Interviewer: The target is a PucR family transcriptional regulator from Paenibacillus.

Target sequence: MRRLWQRFAQEDKSGELQQTLQAYYEENGEQRRIAERLAIHRNTLRYRLQRIHEATGKDPKHFRDLYTLMTARWLSALGDKENGSSV

Starting nanobody, numbered sequentially along the chain: QVQLVESGGGSVQAGGSLRLSCAASGTTSGIKFVGWFRQAPGKEREGVAALIIKYDYTYYADSVKGRFTVSLDNAKNTVYLQMNSLKPEDTALYYCAASYVEFGYDSGPGEEAYWGQGTQVTVSA

The two are predicted to dock like this:
């Protein structure tokens, strides 16, 4: 994929999945804390994690997959911010 | 803050190898992320490889996976990009970027990345 992240972002128009991914990373995968932070039920969190997995083929519960998703997002954000005519 | 200087670019024939260096100076303690980016004329800048220093986690874009390897020499404060089996499509200006956060998505002061000036890689057919 030119970008796993581009396809994921296109499916996540509300930003809910990206917000969920960030919370997952910051709360160290502690699902109760993530659900509380996002003000959602644990069933909704489970559904969102499944949607991330279906959209990307990556499961945030696995460390390597989480870091792949987080890195892809960060690299995309850095690429967009540094678009300038002189570089 | 940190200053980055890339080196090791040049011209090679397809199938050749180059090793790029990203030497860090200034405030190097606390750097958690180093990324390699490239931009060809008329194209968007793209990330090609990254290193998360704390966990020695590496990431590669699909276009370079298996051909490029990122590594760190802590004693020299230098991150390397070993580029093997080079293709004309790899021709670009290559930059390194560093950050004091692992993943800075929600912008705030101190979540920015610091960039080098770039080193040119040219791969001829």
């Amino acid at each position: 994929m030119r970008r796993l992240w581009q396809r994921f972002a296109q499916e996540d128009k509300s930003g809910e999945l990206q917000q969920t991914l960030q919370a997952y990373y910051e709360e160290n995968g502690e699902q109760r804390r993530i659900a509380e932070r996002l003000a959602i039920h644990r069933n909704t969190l489970r559904y969102r994690l499944q949607r991330i997995h279906e959209a990307t083929g990556k499961d945030p519960k696995h460390f390597r997959d989480l870091y792949t998703l987080m890195t892809a997002r960060w690299l995309s954000a850095l690429g967009d911010k540094e678009n300038g005519s002189s570089v | 803050q940190v200053q980055l200087v890339e080196s090791g670019g040049g011209s090679v024939q397809a199938g050749g190898s180059l090793r790029l260096s990203c030497a860090a100076s200034g405030t190097t303690s606390g750097i958690k992320f180093v990324g390699w980016f490239r931009q060809a004329p008329g194209k968007e800048r793209e990330g090609v490889a990254a290193l998360i220093i704390k966990y020695d986690y590496t990431y590669y874009a699909d276009s370079v996976k298996g051909r490029f390897t990122v590594s760190l020499d802590n004693a020299k404060n230098t991150v390397y990009l070993q580029m093997n089996s080079l293709k004309p499509e790899d021709t670009a200006l290559y930059y390194c970027a560093a950050s004091y956060v692992e993943f800075g998505y929600d912008s705030g002061p101190g979540e920015e990345a610091y960039w080098g000036q770039g080193t040119q890689v040219t791969v001829s057919a």

Designer: All structures and binding outcomes here are computed by a model, not measured.

Interviewer: Suppose someone swaps A50P/F103M/D106E into the binder. Is that an upgrade for binding?

Designer: No, a predicted downgrade, with no reliable pose. In the parent sequence, A50 touches target L75, D106 sits near the like-charged target E26, and F103 in CDR3 rests against target Y25, Y67, M70, T71 and W74. Methionine gives up a flat ring in that aromatic patch, and proline may distort CDR2. Either could be responsible.

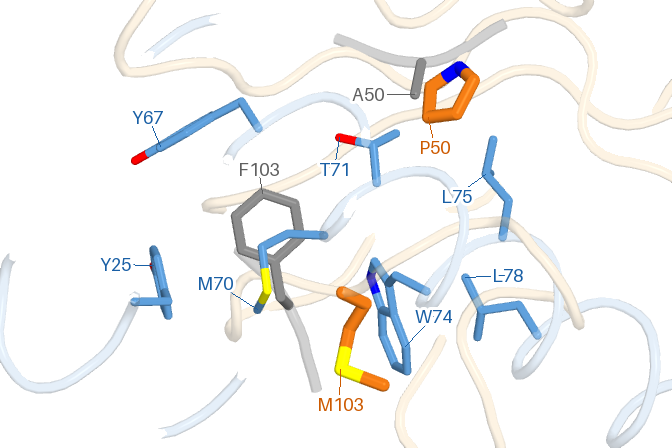
F103M/A50P overlaid on the parent pose near target Y25, Y67, W74 and L75, with old side chains gray, new ones orange and target residues blue. Dashes in these pictures mark polar contacts in a single prediction; the discussion ignores those that don't recur across predictions.

Interviewer: If E102D/F103Y goes in, is the complex more or less stable?

Designer: Less stable, the model predicts, and it cannot settle on a pose. Binder E102 hydrogen-bonds to target Y25 and Y67, which the shorter aspartate may not reach. Tyrosine keeps the ring at 103 but adds a hydroxyl that might be awkward to bury.

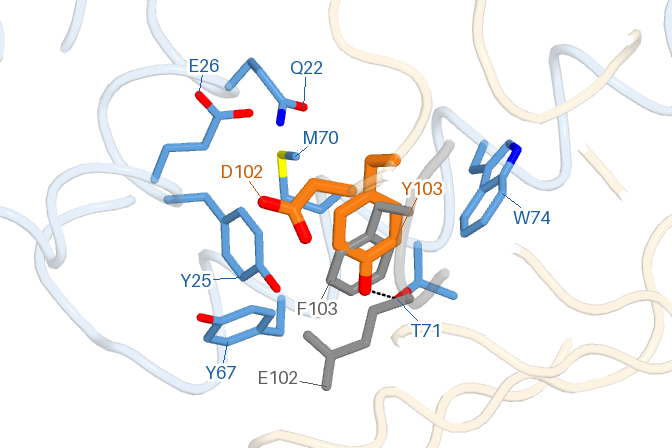
F103Y/E102D beside target Y25, Y67, M70 and W74.

Interviewer: Is Y57E/S99M/F103N an upgrade or a downgrade?

Designer: A predicted downgrade, again without a trustworthy pose. Binder Y57 in CDR2 lies against target Y67 and hydrogen-bonds to target T68, while binder S99 only grazes target W74. Trading the rings at 57 and 103 for smaller polar groups plausibly removes too much packing surface.

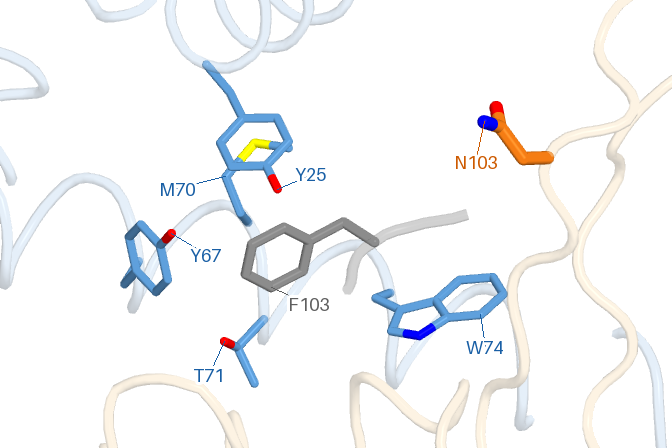
F103N overlaid on the parent pose among target Y25, Y67, M70, T71 and W74.

Interviewer: What would you expect from F33W/Y57W/D106N?

Designer: Weaker binding, likely, and the placement is uncertain. Asparagine removes the charge near target E26, but the tryptophans enlarge rings that already fit: F33 in CDR1 against target W74 and L78, and Y57 against target Y67. Crowding, or losing the hydroxyl of Y57, may outweigh any electrostatic relief.

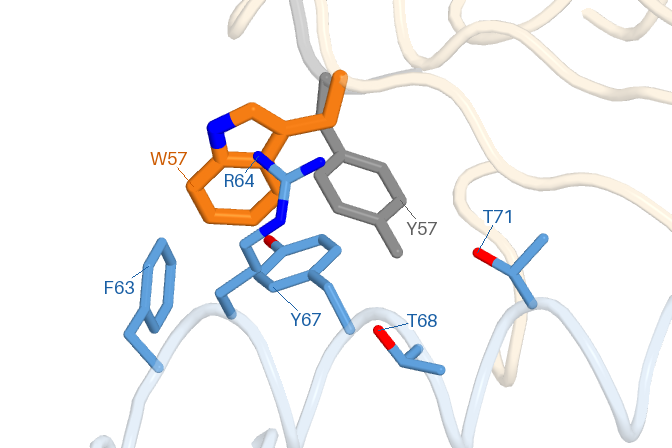
Y57W near target R64, Y67 and T68.

Interviewer: Where does Y59R/F103M land relative to the parent sequence?

Designer: Below it in the predictions, with no dependable pose. Binder Y59 in CDR2 covers target T68, T71, A72 and L75, an uncharged stretch of helix that offers arginine no obvious partner. The ring at 103 goes too, so I can't divide the blame.

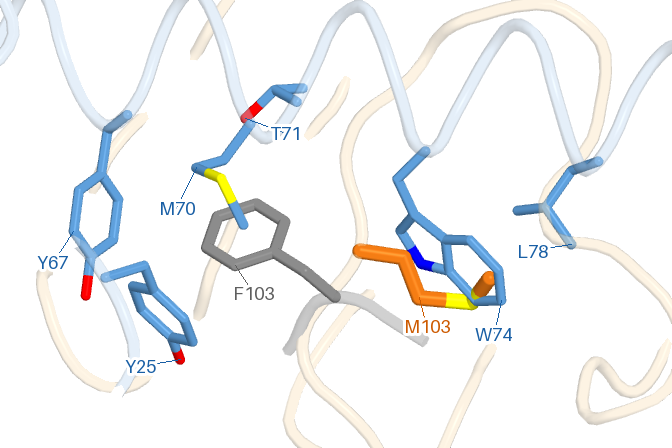
F103M overlaid on the parent pose near target Y25, Y67, M70 and W74.

Interviewer: Suppose we swap in A50L/F103V. Is that an upgrade?

Designer: No, a predicted downgrade, and the docking is unresolved. Both substitutions stay hydrophobic, so size may be the issue. Leucine could crowd target L75 where alanine fits, and valine probably cannot span the patch from target Y25 to W74.

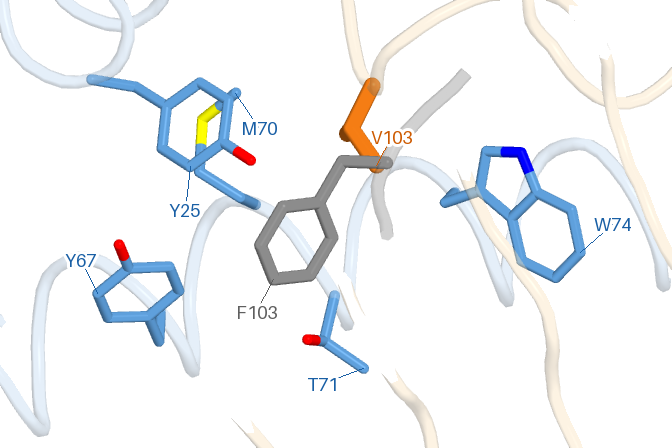
F103V among target Y25, Y67, M70, T71 and W74.

Interviewer: With Y55N/Y59R/Y105H, is the complex more or less stable?

Designer: Less stable, by prediction, with no convincing pose. Binder Y55 contacts target F63 and Y67, and binder Y105 leans on target R73. Both become smaller and more polar while 59 again takes a charge, so the packing losses may add up.

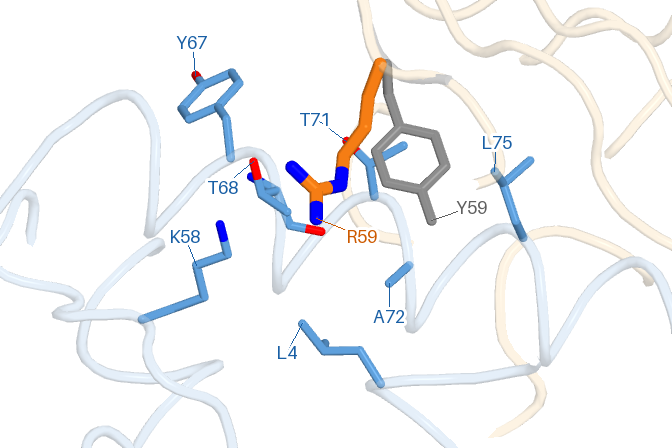
Y59R overlaid on the parent pose beside target T68, T71, A72 and L75.

Interviewer: Is A50N/E102M an upgrade or a downgrade?

Designer: A computed downgrade, and no clear pose emerges. Asparagine brings a polar amide up to the greasy target L75, and methionine cannot reproduce the hydrogen bonds from binder E102 to the target tyrosines. Both look like chemical mismatches.

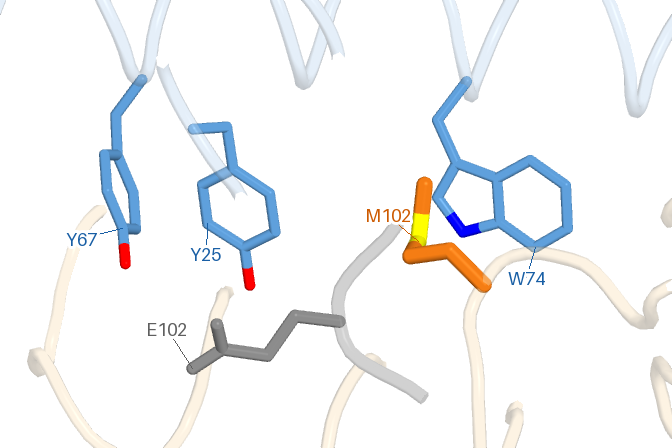
E102M overlaid on the parent pose near target Y25, Y67 and W74.

Interviewer: What would you expect from I52E/Y59I?

Designer: Roughly unchanged predicted binding, so the parent sequence stays. In a shifted pose, binder E52 in CDR2 keeps isoleucine's contact with target Y67 and adds a hydrogen bond to target Y25. Binder I59 still covers target T71, A72 and L75, and reaches M1. However, binder Y57 loses its hydrogen bonds to target T68, and binder E102 its bond to target Y25. The gains and losses seem to cancel, and 59 apparently can do without a ring.

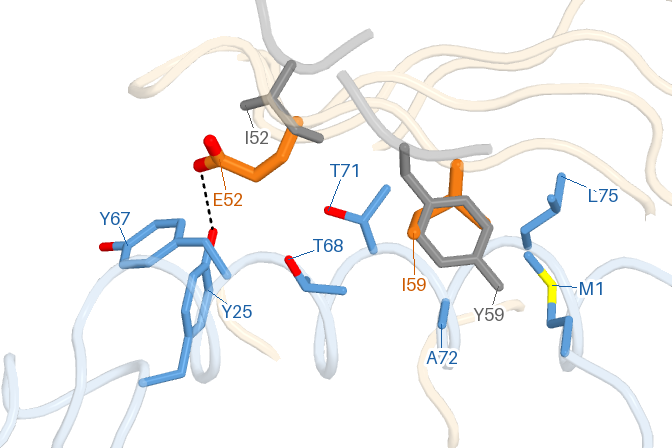
Y59I/I52E near target Y25, Y67, T71 and L75.

Interviewer: Where does A50L/F103K land?

Designer: Below the parent sequence, the model says, with no credible pose. Lysine would put a charge into the largely nonpolar patch that binder F103 occupies, and leucine again adds bulk beside target L75. Every variant replacing F103 has fared worse, though always with other substitutions alongside.

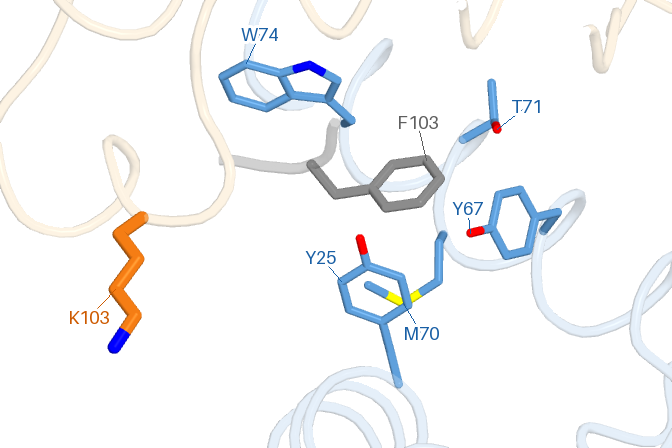
F103K overlaid on the parent pose among target Y25, Y67, M70 and W74.

Interviewer: Suppose someone swaps in I52M/Y59K/G104A. An upgrade?

Designer: No, a predicted downgrade that leaves the pose undetermined. Lysine at 59, like arginine, may suit that uncharged helix surface less well than tyrosine or isoleucine. But methionine also reshapes the contact with target Y67, and alanine could restrict CDR3 where G104 brushes target W74.

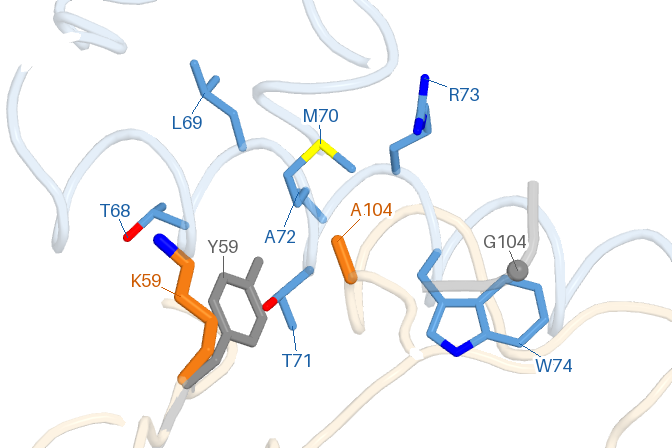
Y59K/G104A overlaid on the parent pose near target T68, T71, A72 and W74.

Interviewer: If Y55Q/E111D goes in, is the complex more or less stable?

Designer: More stable in the prediction, and this becomes the parent sequence. Binder Q55 keeps the contact with target Y67 but lets go of F63. Binder D111 in CDR3 skims target W74, as glutamate does, and now K81 too. Framework E44 even comes near the like-charged target D80. These contacts don't explain the gain.

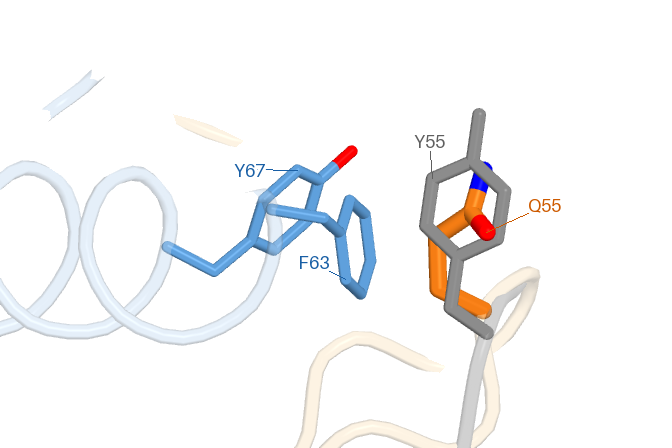
Y55Q beside target F63 and Y67.

Interviewer: On that new parent, is Y57W/Y105W/G110R an upgrade or a downgrade?

Designer: A predicted downgrade. Binder W57 packs against target R64, Y67 and T68 but loses tyrosine's hydrogen bonds to T68. Binder 105, which touches target Q22 in this parent, moves to R73 and A77, and 110 has no lasting contact before or after. Binder F33 also leaves target L75, and binder E102 loses its bond to target Y67. The added bulk seems a poor trade for those interactions.

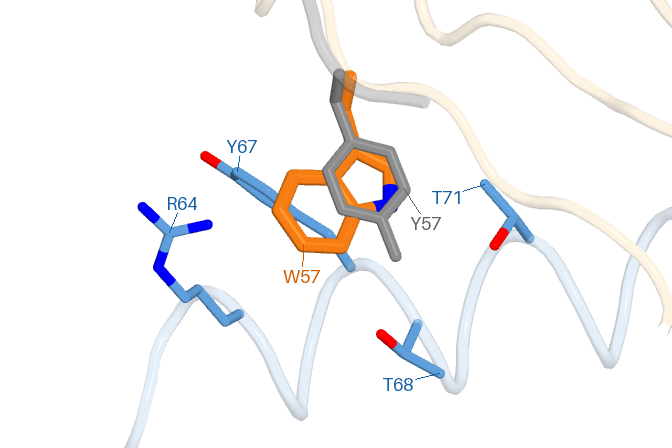
Y57W near target R64, Y67, T68 and T71.

Interviewer: What would you expect from Y57W/V101R?

Designer: Probably weaker binding. Binder W57 again gives up the hydrogen bonds to target T68, lying against R64 and Y67. In CDR3, V101 packs against target W74, whereas arginine finds no steady partner. Despite some new packing elsewhere, binder F33 slips off target L75 and L78 toward T71. The recurring loss at T68 suggests that 57 prefers tyrosine.

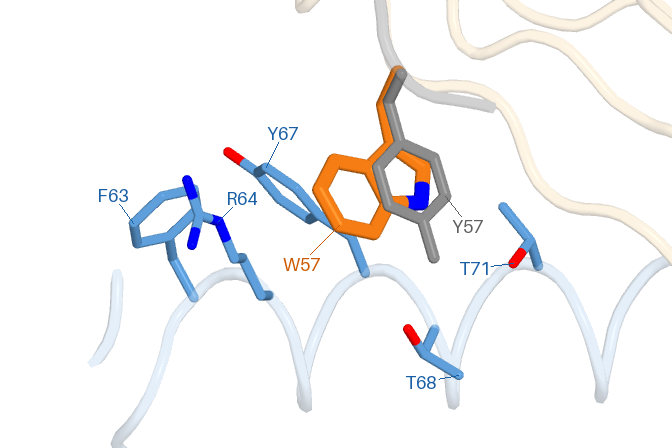
Y57W near target F63, R64, Y67 and T68.

Interviewer: Where does Y105W/G110R land?

Designer: Below the parent sequence, by prediction, even with Y57 intact. Binder 105 loses target Q22 without finding a replacement, and binder R110 only brushes target K81, another positive charge. The larger side chains appear to earn nothing in this setting.

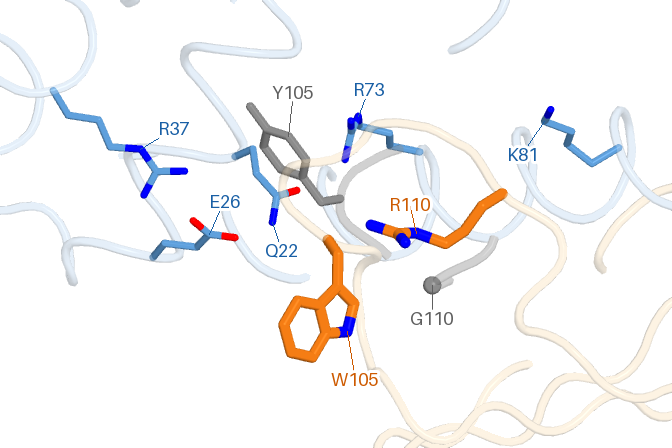
Y105W/G110R with target Q22, E26, R37, R73 and K81.

Interviewer: Suppose we swap in S99V/Y105W/D106K. Is that an upgrade?

Designer: Yes, a predicted upgrade, and it becomes the parent sequence. Binder V99 extends serine's contact with target W74 to L78, a natural fit for a small hydrophobic side chain. Binder W105 again loses target Q22, and 106 has no steady contact with either charge.

The pose shifts: binder F33 gains target T71, and binder I52 gains target Y25 and W74. Binder A50 leaves target L75, binder Y57 loses its bond to the backbone of target T68, and binder E44 moves clear of target D80. Valine offers the most direct explanation, but no variant isolates it.

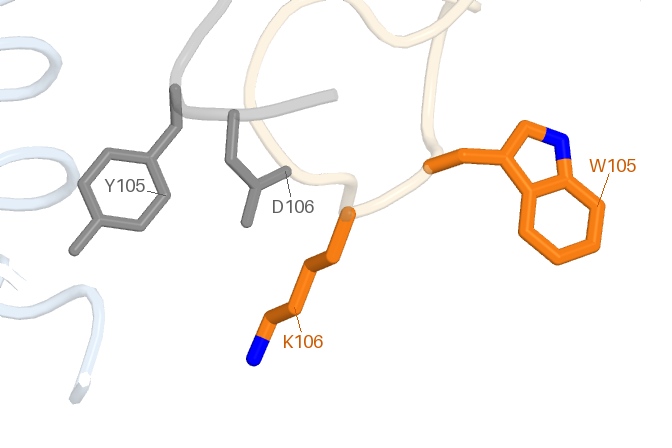
Y105W/D106K with the previous binder overlaid on the new pose and no target residue close enough to draw.

Interviewer: If V101R/G110R goes into that parent, is the complex more or less stable?

Designer: More stable, the model predicts, and both are kept. Binder V101 no longer has a steady contact in this parent, so arginine has little packing to give up, and it forms a salt bridge with target E26. Binder 110 stays free of lasting contacts. Binder Y57 gains packing on target T68, while binder A113 loses it on target K81. Both substitutions appear in earlier losing variants, so context seems to matter. The shifted pose, or having lysine instead of aspartate at binder 106, may make E26 easier to engage.

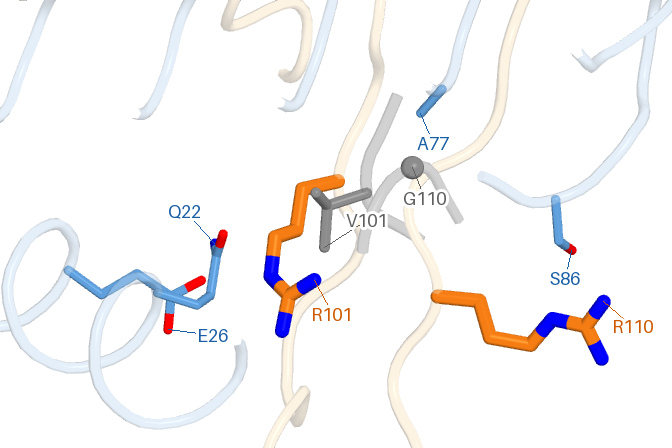
V101R/G110R with target Q22, E26, A77 and S86.

Interviewer: Which design is best overall?

Designer: That one, carrying Y55Q/S99V/V101R/Y105W/D106K/G110R/E111D. Its predicted binding is far better than the starting nanobody's, though the modelled interface is only moderately confident.

Final sequence: QVQLVESGGGSVQAGGSLRLSCAASGTTSGIKFVGWFRQAPGKEREGVAALIIKQDYTYYADSVKGRFTVSLDNAKNTVYLQMNSLKPEDTALYYCAAVYREFGWKSGPRDEAYWGQGTQVTVSA

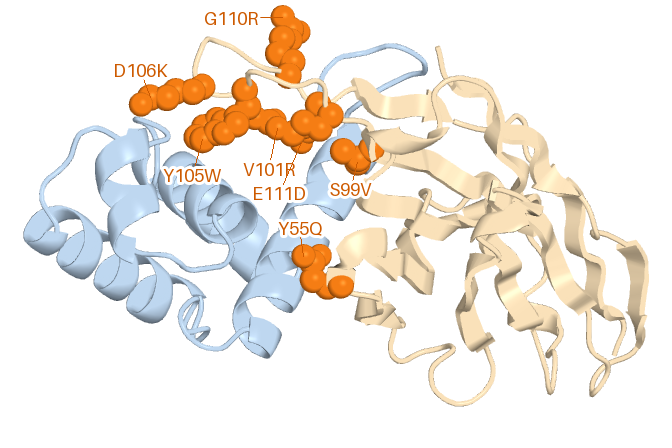
The final complex, with the target pale blue, the binder pale orange and side chains that differ from the start as orange spheres.

Interviewer: So what does this target want from a binder?

Designer: The predictions favor hydrophobic cover for the helix face bearing target Y67, T71, W74, L75 and L78. Binder F33, F37, I52, Y59, V99 and W115 supply it, and Y57 adds a ring that also hydrogen-bonds to target T68.

Around that core, they favor matched polar groups: binder Q55 hydrogen-bonds to target Y25, and binder R101 pairs with target E26. In the final model, binder W105 settles against target A23, E26 and R37, and the backbone of binder D111 and A113 bonds to the target's tail at G84, S85 and V87.

The predictions lean against tryptophan at binder 57, a positive charge at 59, and replacing A50 or F103, although neither of those is among the final model's main contacts. All these substitutions come in combinations, so each warning is an inference, and a side chain that looks unhelpful in one pose may find a partner in another.